Mutating a minibinder against a Leptospira LBL_2463 family protein

The surface that the binder covered was the exposed edge of a target β-strand and the largely hydrophobic face of a neighbouring helix, with charged residues at its margins. The target was an LBL_2463 family protein from Leptospira, possibly a single domain of it, and the binder had 73 residues. All structures and outcomes here were computed, so every statement about binding is a prediction and not a measurement.

Target sequence: MLKDFVYSINVSAGNEYPRKDDGLDPYSTWLYVLFENELQSCMRIVVKKPENLIPLESAFLAENPEKQYCVTESNVADWNSVAFVTSLKGAKAAKLNFACVAEYCLNQNFDIVYGMFNDQRKGIGRIYLEAGAEISKKFSGKIAFKDFKTFGKPATFTIIEIKKNSLQKLSEILRS

Starting binder: MKIELDDEAYAEIAKAALEKLKKPFTISLDDGEIFDARRFRIYDENDKLVGYLYVFSNGDAFPVLNDIKGLKL

Predicted starting complex, target first:
């Protein structure tokens, strides 16, 4: 159901989103927001273990498709599958979702949380960057996923690093 | 003119919203700083923290749930 929601939101946003099981459920935590018992926003955190790849590593470099990044740090996670309804309630739900995921990540004591944003859909990227997340210097190349297209063209993603100070700021996004 | 809800009113809205989830969850008021809202911790039947319920001064309520493997909505 959460994966169906993510797919549905991506299609409505103009994305061709591949629907296949990536086998990451055992390493995943989902946080999601309801309004009147209807799903409004959801997000996934995938923990890096020795036996699994995170979405950042499963992607290929857009300019060099035979290459992939390798994450060697321990105690890291990948924040992905960000989807929310494009409405006033959905936007409010998304703010809660970002704050709660950030709080969750702080409580898990991850040293770094990797994320990404679609280069052709800047709304999610703006939220992270305004909270002080940084474009990754270590993983500075754009990445892509097989069969993921935005407006009919292969989508590219910018990798970001979300450290504890940015997580703290995101967790406080409702303070206005 | 500003209309402020008292804690009992927030709790009543929270209880109604919790009942809509149709799960054996319980809540307790959280003591964190939240502007224009109250936050309640949501616990499952084993007293495990499973999320937060945000109730805003306009009466809107948003459960935020986490770490529930296999849960379908």
């Amino acid at each position: 159901m959460l994966k169906d929601f993510v797919y549905s939101i991506n299609v409505s946003a103009g994305n061709e989103y591949p629907r296949k099981d990536d086998g990451l459920d055992p390493y995943s935590t989902w946080l999601y927001v309801l309004f009147e018992n209807e799903l409004q926003s959801c997000m996934r955190i995938v923990v890096k273990k020795p036996e699994n790849l995170i979405p950042l590593e499963s992607a290929f470099l857009a300019e060099n498709p035979e290459k992939q990044y390798c994450v060697t740090e321990s105690n890291v996670a990948d924040w992905n599958s960000v989807a929310f309804v494009t409405s006033l309630k959905g936007a409010k739900a998304a703010k809660l979702n970002f704050a709660c995921v950030a709080e969750y990540c702080l409580n898990q004591n991850f040293d770094i949380v990797y994320g990404m944003f679609n280069d052709q859909r800047k709304g999610i990227g703006r939220i992270y960057l305004e909270a002080g997340a940084e474009i990754s210097k270590k993983f500075s190349g754009k990445i892509a996923f097989k069969d993921f297209k935005t407006f009919g063209k292969p989508a590219t993603f910018t990798i970001i690093e979300i450290k504890k100070n940015s997580l703290q700021k995101l967790s406080e996004i409702l303070r206005s | 003119m500003k209309i402020e809800l008292d804690d009992e009113a927030y709790a009543e809205i929270a209880k109604a919203a919790l009942e809509k989830l149709k799960k054996p969850f319980t809540i307790s008021l959280d003591d964190g700083e939240i502007f224009d809202a109250r936050r309640f911790r949501i616990y499952d039947e084993n007293d495990k923290l499973v999320g937060y319920l945000y109730v805003f001064s306009n009466g809107d309520a948003f459960p935020v749930l986490n770490d529930i493997k296999g849960l379908k909505l």

At the start, the binder's fourth strand paired with the target's edge through backbone hydrogen bonds from binder P63, L65 and D67 to target L34, Y32 and W30, respectively. Binder Y54, F56, F62 and V64 lay against the target helix, while binder R39 and D60 formed salt bridges with target E103 and K89. Each round was compared with the parent sequence, meaning the best design up to that point.

Round 1. With Y52W and L65M, the binder ranked about the same, and the parent sequence was kept. Binder Y52 had only grazed target E103, and tryptophan merely brushed target L31 instead. Methionine at 65 reproduced leucine's backbone hydrogen bond and packing with target Y32. Binder I34 picked up a contact with target L174, but neither new side chain appeared to add much.

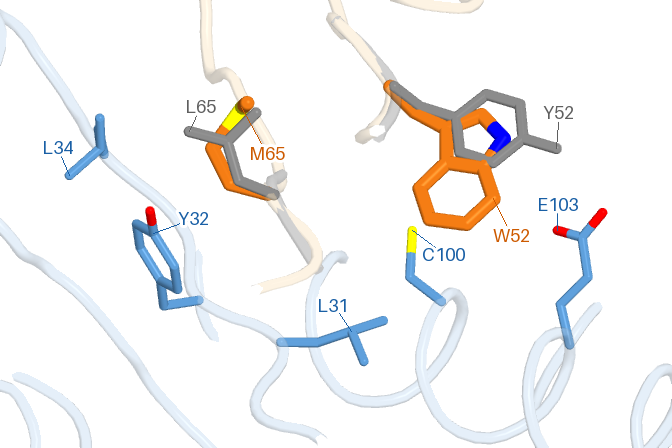
L65M and Y52W are shown with target L31, Y32, L34, C100 and E103, with old side chains in gray, new ones in orange and target residues in blue. Here and below, any dashes link polar atoms that lie close in one sampled model; some don't hold up in repeat predictions, and the text doesn't count them.

Round 2. L65F and L73Y came out level in the prediction and were not retained. Phenylalanine kept the contacts with target Y32 and also reached target L34, whereas tyrosine at the binder's C-terminus gave up leucine's packing on Y32 and hardly met target M1. Elsewhere, binder D60 gained a salt bridge with target K92, binder K20 and L21 reached target E36 and N37, and binder F56 lost target L96. The gains and losses may have cancelled.

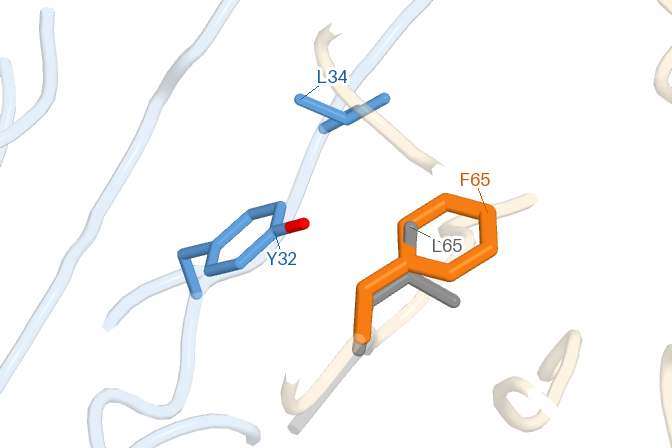
L65F is shown beside target Y32 and L34.

Round 3. A37K and K69G ranked better and together became the parent sequence. Alanine on the binder's second strand had made no lasting contact, but lysine packed against target L174 and hydrogen-bonded to its backbone. A long aliphatic stem tipped with a hydrogen-bond donor can do both jobs, which made K37 the likelier contributor. Loop position 69 had no stable target contact before or after, although an effect of glycine on the loop's shape could not be excluded.

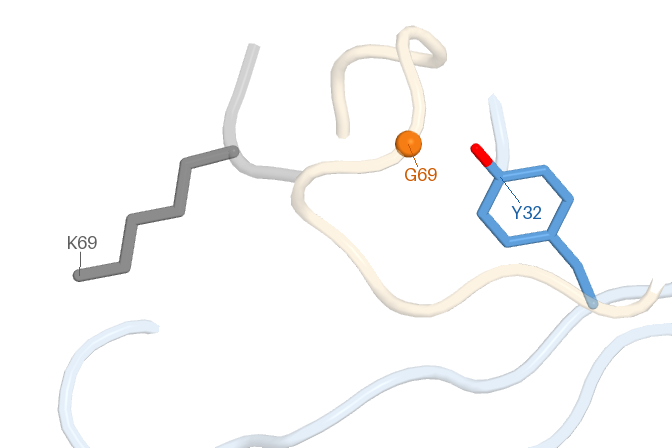
K69G is shown near target Y32, with the old binder superposed on the new pose.

Round 4. The pair N58K and L65I came out behind in the prediction and was dropped. Binder loop position 58 stayed clear of the target, and isoleucine kept leucine's hydrogen bond and packing with target Y32. The contacts did not explain the decline.

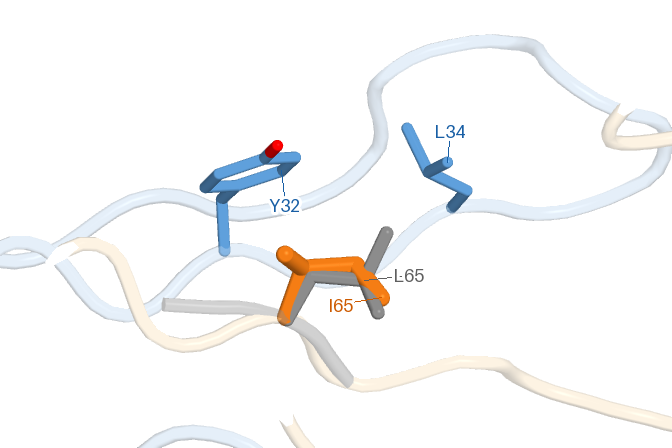
L65I is shown beside target Y32 and L34.

Round 5. K20N with D60L ranked far worse, leaving the parent sequence in place. No reliable pose emerged, so the new contacts were unknown. In the parent sequence, K20 on the binder's first helix had formed a salt bridge with target E36, while D60 had paired with target K89 and rested on target F35. Removing both charges plausibly cost the binder its anchors at this end of the site, though their separate roles were not tested.

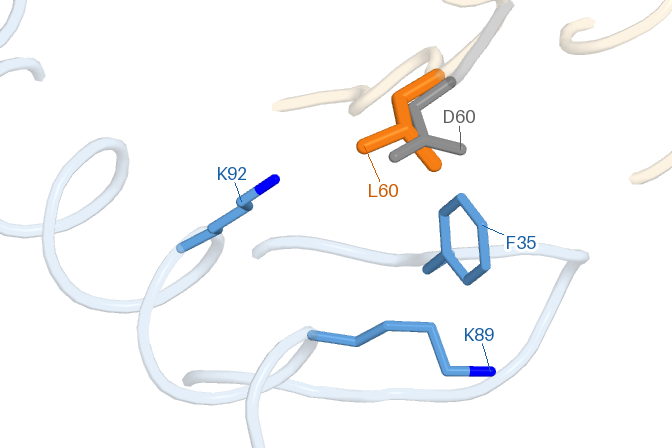
D60L is shown with target F35, K89 and K92.

Round 6. L65R and D67T fell far behind in the prediction and were discarded. Both positions had made backbone hydrogen bonds in the strand pairing, to target Y32 and W30, and the mutant could not be placed with confidence. Arginine and threonine can both make such bonds, so the side chains were the likely problem. A charge may have been unwelcome where leucine had covered the ring of Y32, but D67T could also have contributed.

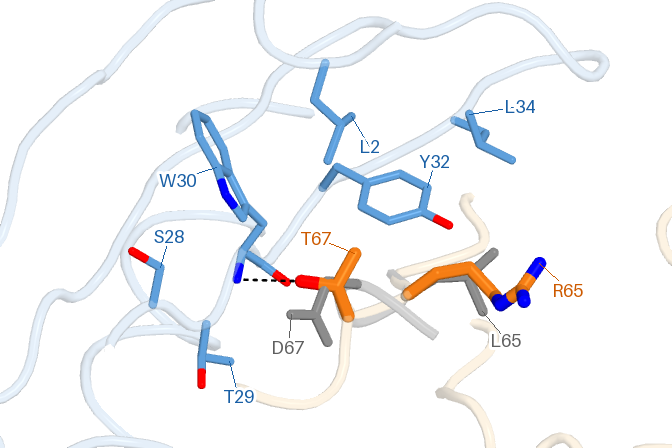
D67T and L65R are shown with target L2, S28, T29, W30, Y32 and L34.

Round 7. The design carrying F62I and L73M ranked worse and was set aside. Binder F62 had sat between the target's strand and helix, touching V33, F35, K92, A93 and L96. Isoleucine lost V33 and A93, suggesting that a shorter, branched side chain could not fill the space as the ring had. The salt bridge from binder D60 to target K89 also disappeared, and binder residue 73 moved from target L2 to M1.

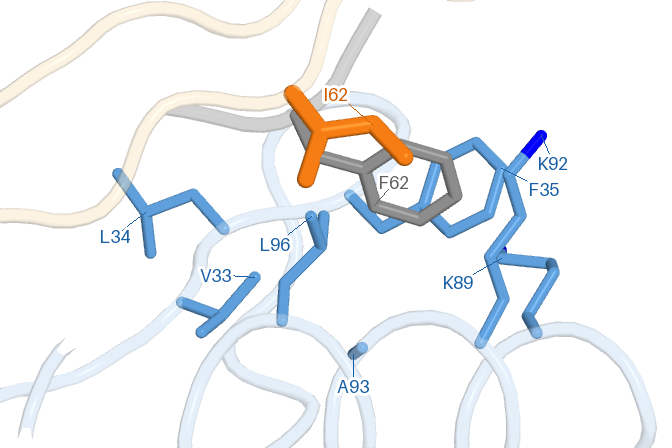
F62I is shown among target V33, L34, F35, K89, K92, A93 and L96.

Round 8. L21S and K72S came out behind in the prediction, so neither was kept. L21, on the binder's first helix, had lightly touched target L34 and N37, and serine retained only the faint contact with N37. Position 72 went from no stable contact to grazing target M1. These small differences explained little, although losing a leucine might have loosened the binder's own packing.

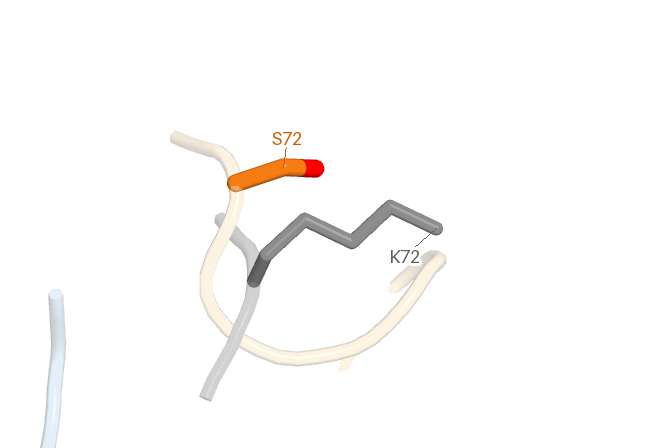
K72S is shown with no target residue near enough to be drawn.

Round 9. With N66I and K72N, the design ranked far better and became the parent sequence. N66, in the binder's pairing strand, had been only skimming target W30, L31 and Y32, whereas isoleucine packed against L31. Isoleucine favors β-strands and offers a hydrophobic partner to leucine, which probably helped. N72 only brushed target M1, but neighbouring binder L73 gained packing on target K3, so the tail may have shared in the gain.

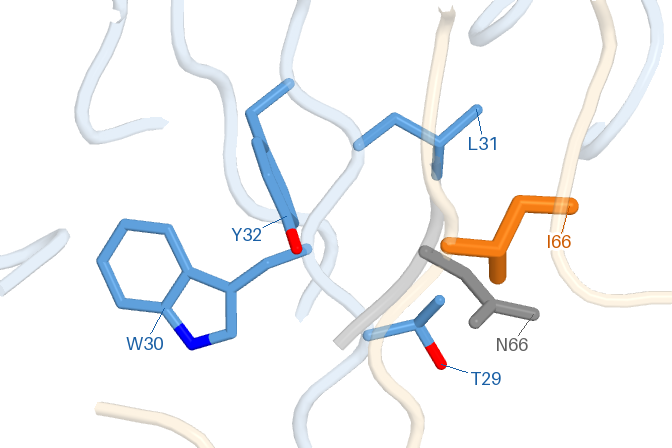
N66I is shown with target T29, W30, L31 and Y32.

Round 10. K37W and R39N, both on the binder's second strand, ranked worse and were not carried forward. Tryptophan still lay against target L174 but lost lysine's hydrogen bond to its backbone. Asparagine, shorter than arginine and uncharged, gave up the salt bridge with target E103 and found no replacement. Either polar loss could have accounted for the result.

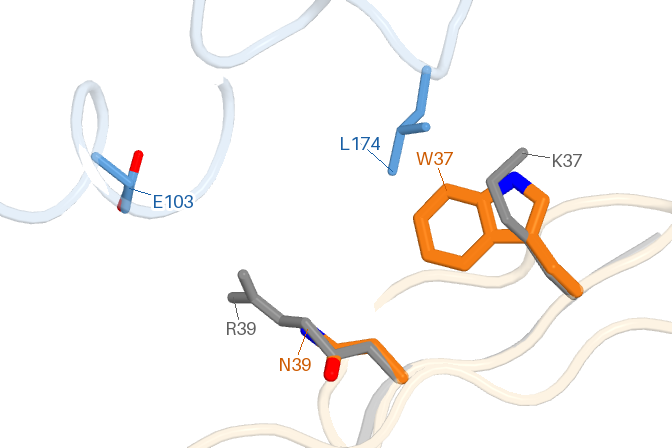
K37W and R39N are shown with target E103 and L174.

Round 11. P63W with L73K came out behind in the prediction, and the parent sequence stood. Tryptophan preserved proline's backbone hydrogen bond and packing with target L34. Binder L73 had by then been hydrogen-bonded to the backbone of target M1 and nestled against target L2, K3, D25 and W30, but lysine barely reached M1. Release of the tail, perhaps through repulsion from K3, was a plausible cause. Binder F56 also lost target L96, while binder Y52 gained target C100.

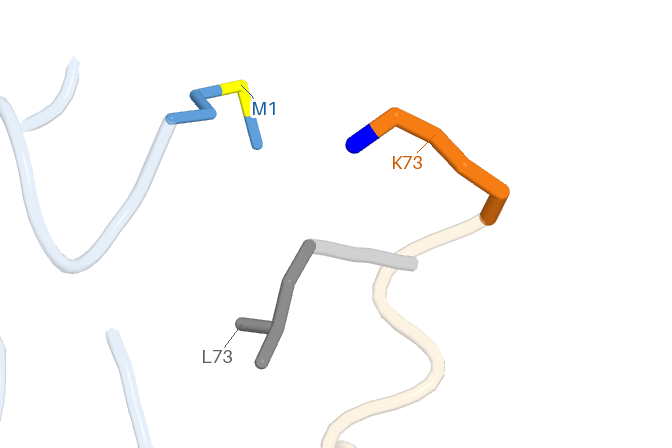
L73K is shown near target M1, with the old binder superposed on the new pose.

Round 12. R39F and F62L ranked far worse and were rejected. Phenylalanine at 39 touched target E103 and L174 but could not form a salt bridge, and leucine at 62 held only target V33 and L96. The pose shifted: binder R41 took over the bridge to E103 and binder Y52 reached target L31 and C100, while binder K37 lost its hydrogen bond, Y54 lost target C100 and F56 lost target L96. With rounds 7 and 10, this suggested that R39 and F62 helped seat the binder, although neither was ever changed alone.

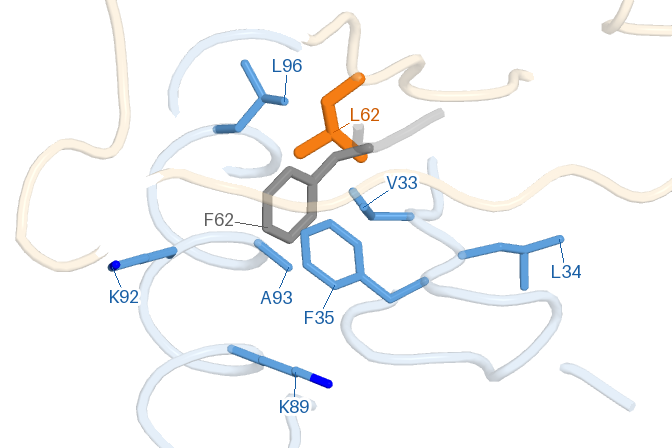
F62L is shown among target V33, L34, F35, K89, K92, A93 and L96.

Round 13. F56E and L65P came out far behind in the prediction and were abandoned. The mutant had no trustworthy pose. F56, on the binder's third strand, had covered target K92 and L96, and glutamate would bring a charge to that leucine. Proline lacks an amide hydrogen and probably disturbed the pairing with target Y32 at position 65, even though the strand accommodated one at 63.

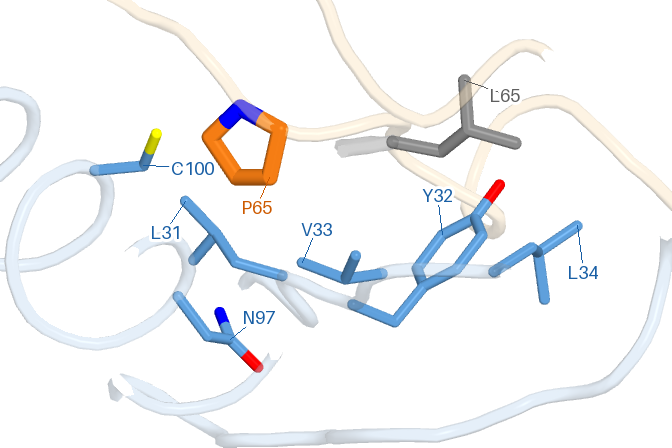
L65P is shown with target L31, Y32, V33, L34, N97 and C100.

Round 14. I34L and L73A ranked better, and both entered the parent sequence. Binder loop position 34 went from no stable contact to a light touch on target R175. Alanine at 73 surrendered packing on target L2 and D25, but kept packing on K3 and W30, retained the backbone bond to M1 and added another to K3. Binder N72 also gained a backbone bond to M1. The small side chain may have let the tail lie closer to the target's N-terminus than leucine or the other bulky residues tried there.

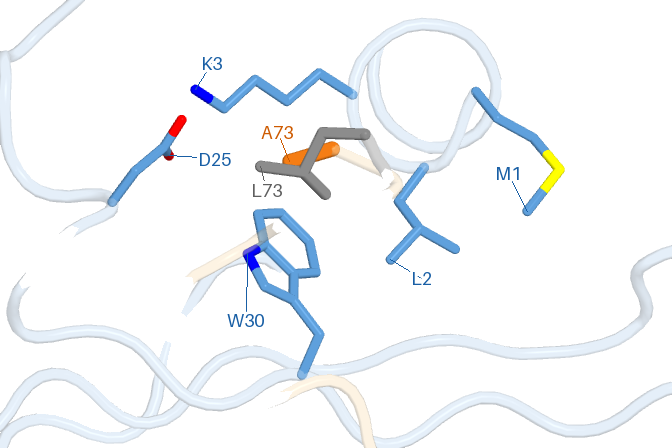
L73A is shown with target M1, L2, K3, D25 and W30.

Round 15. K37R and Y54Q ranked about the same, so the parent sequence was unchanged. Arginine kept the hydrogen bond to the backbone of target L174, though not the packing. Glutamine on the binder's third strand kept target L96 but lost C100 and L174; meanwhile, binder V64 gained L96 and F56 lost it. The tie despite thinner packing suggested that the ring at 54 was not essential, at least alongside R37.

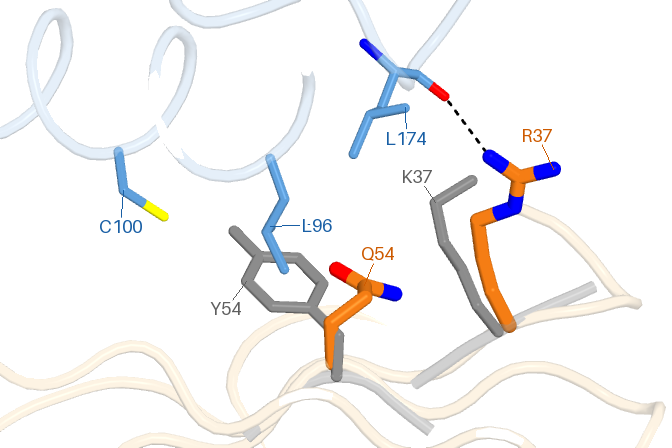
Y54Q and K37R are shown with target L96, C100 and L174.

The best design came from round 14 and carried I34L, A37K, N66I, K69G, K72N and L73A. It ranked far better than the starting binder, with a confidently predicted interface in which binder G69 also made a backbone hydrogen bond to target S28.

Final binder: MKIELDDEAYAEIAKAALEKLKKPFTISLDDGELFDKRRFRIYDENDKLVGYLYVFSNGDAFPVLIDIGGLNA

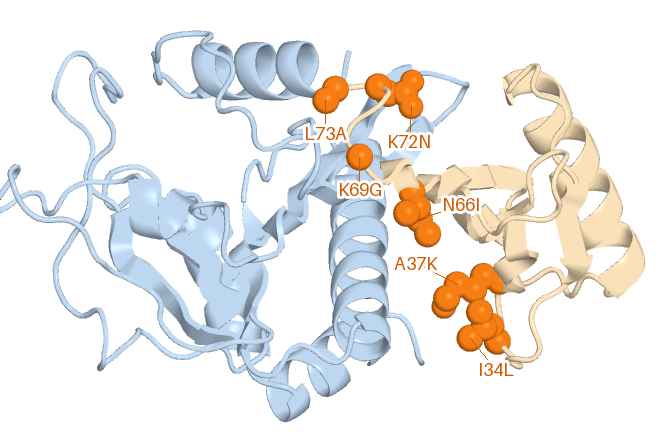
The final complex is shown with the target in pale blue, the binder in pale orange and the side chains that differ from the start as orange spheres.

The predictions favored a binder whose positions 63, 65 and 67 paired with the backbone of target L34, Y32 and W30, with isoleucine at 66 against target L31. Leucine, methionine and phenylalanine all appeared acceptable at binder position 65. Against the target helix, the favored designs kept phenylalanine at 62 and 56 and valine at 64, while 54 seemed more forgiving. Around that core, they had binder D60 facing target K89, K20 available to target E36, R39 facing target E103, and a long hydrogen-bond donor at 37 for the backbone of target L174. At the tail, they favored N72 and a small residue at 73, bonded to the backbone of target M1 to K3.

Because mutations always came in pairs, these preferences remained inferences. The changes to avoid, on the same evidence, were proline or arginine at binder position 65, an aliphatic replacement at 62, an acid at 56, lysine at 73, and removal of the charges that bordered the hydrophobic core.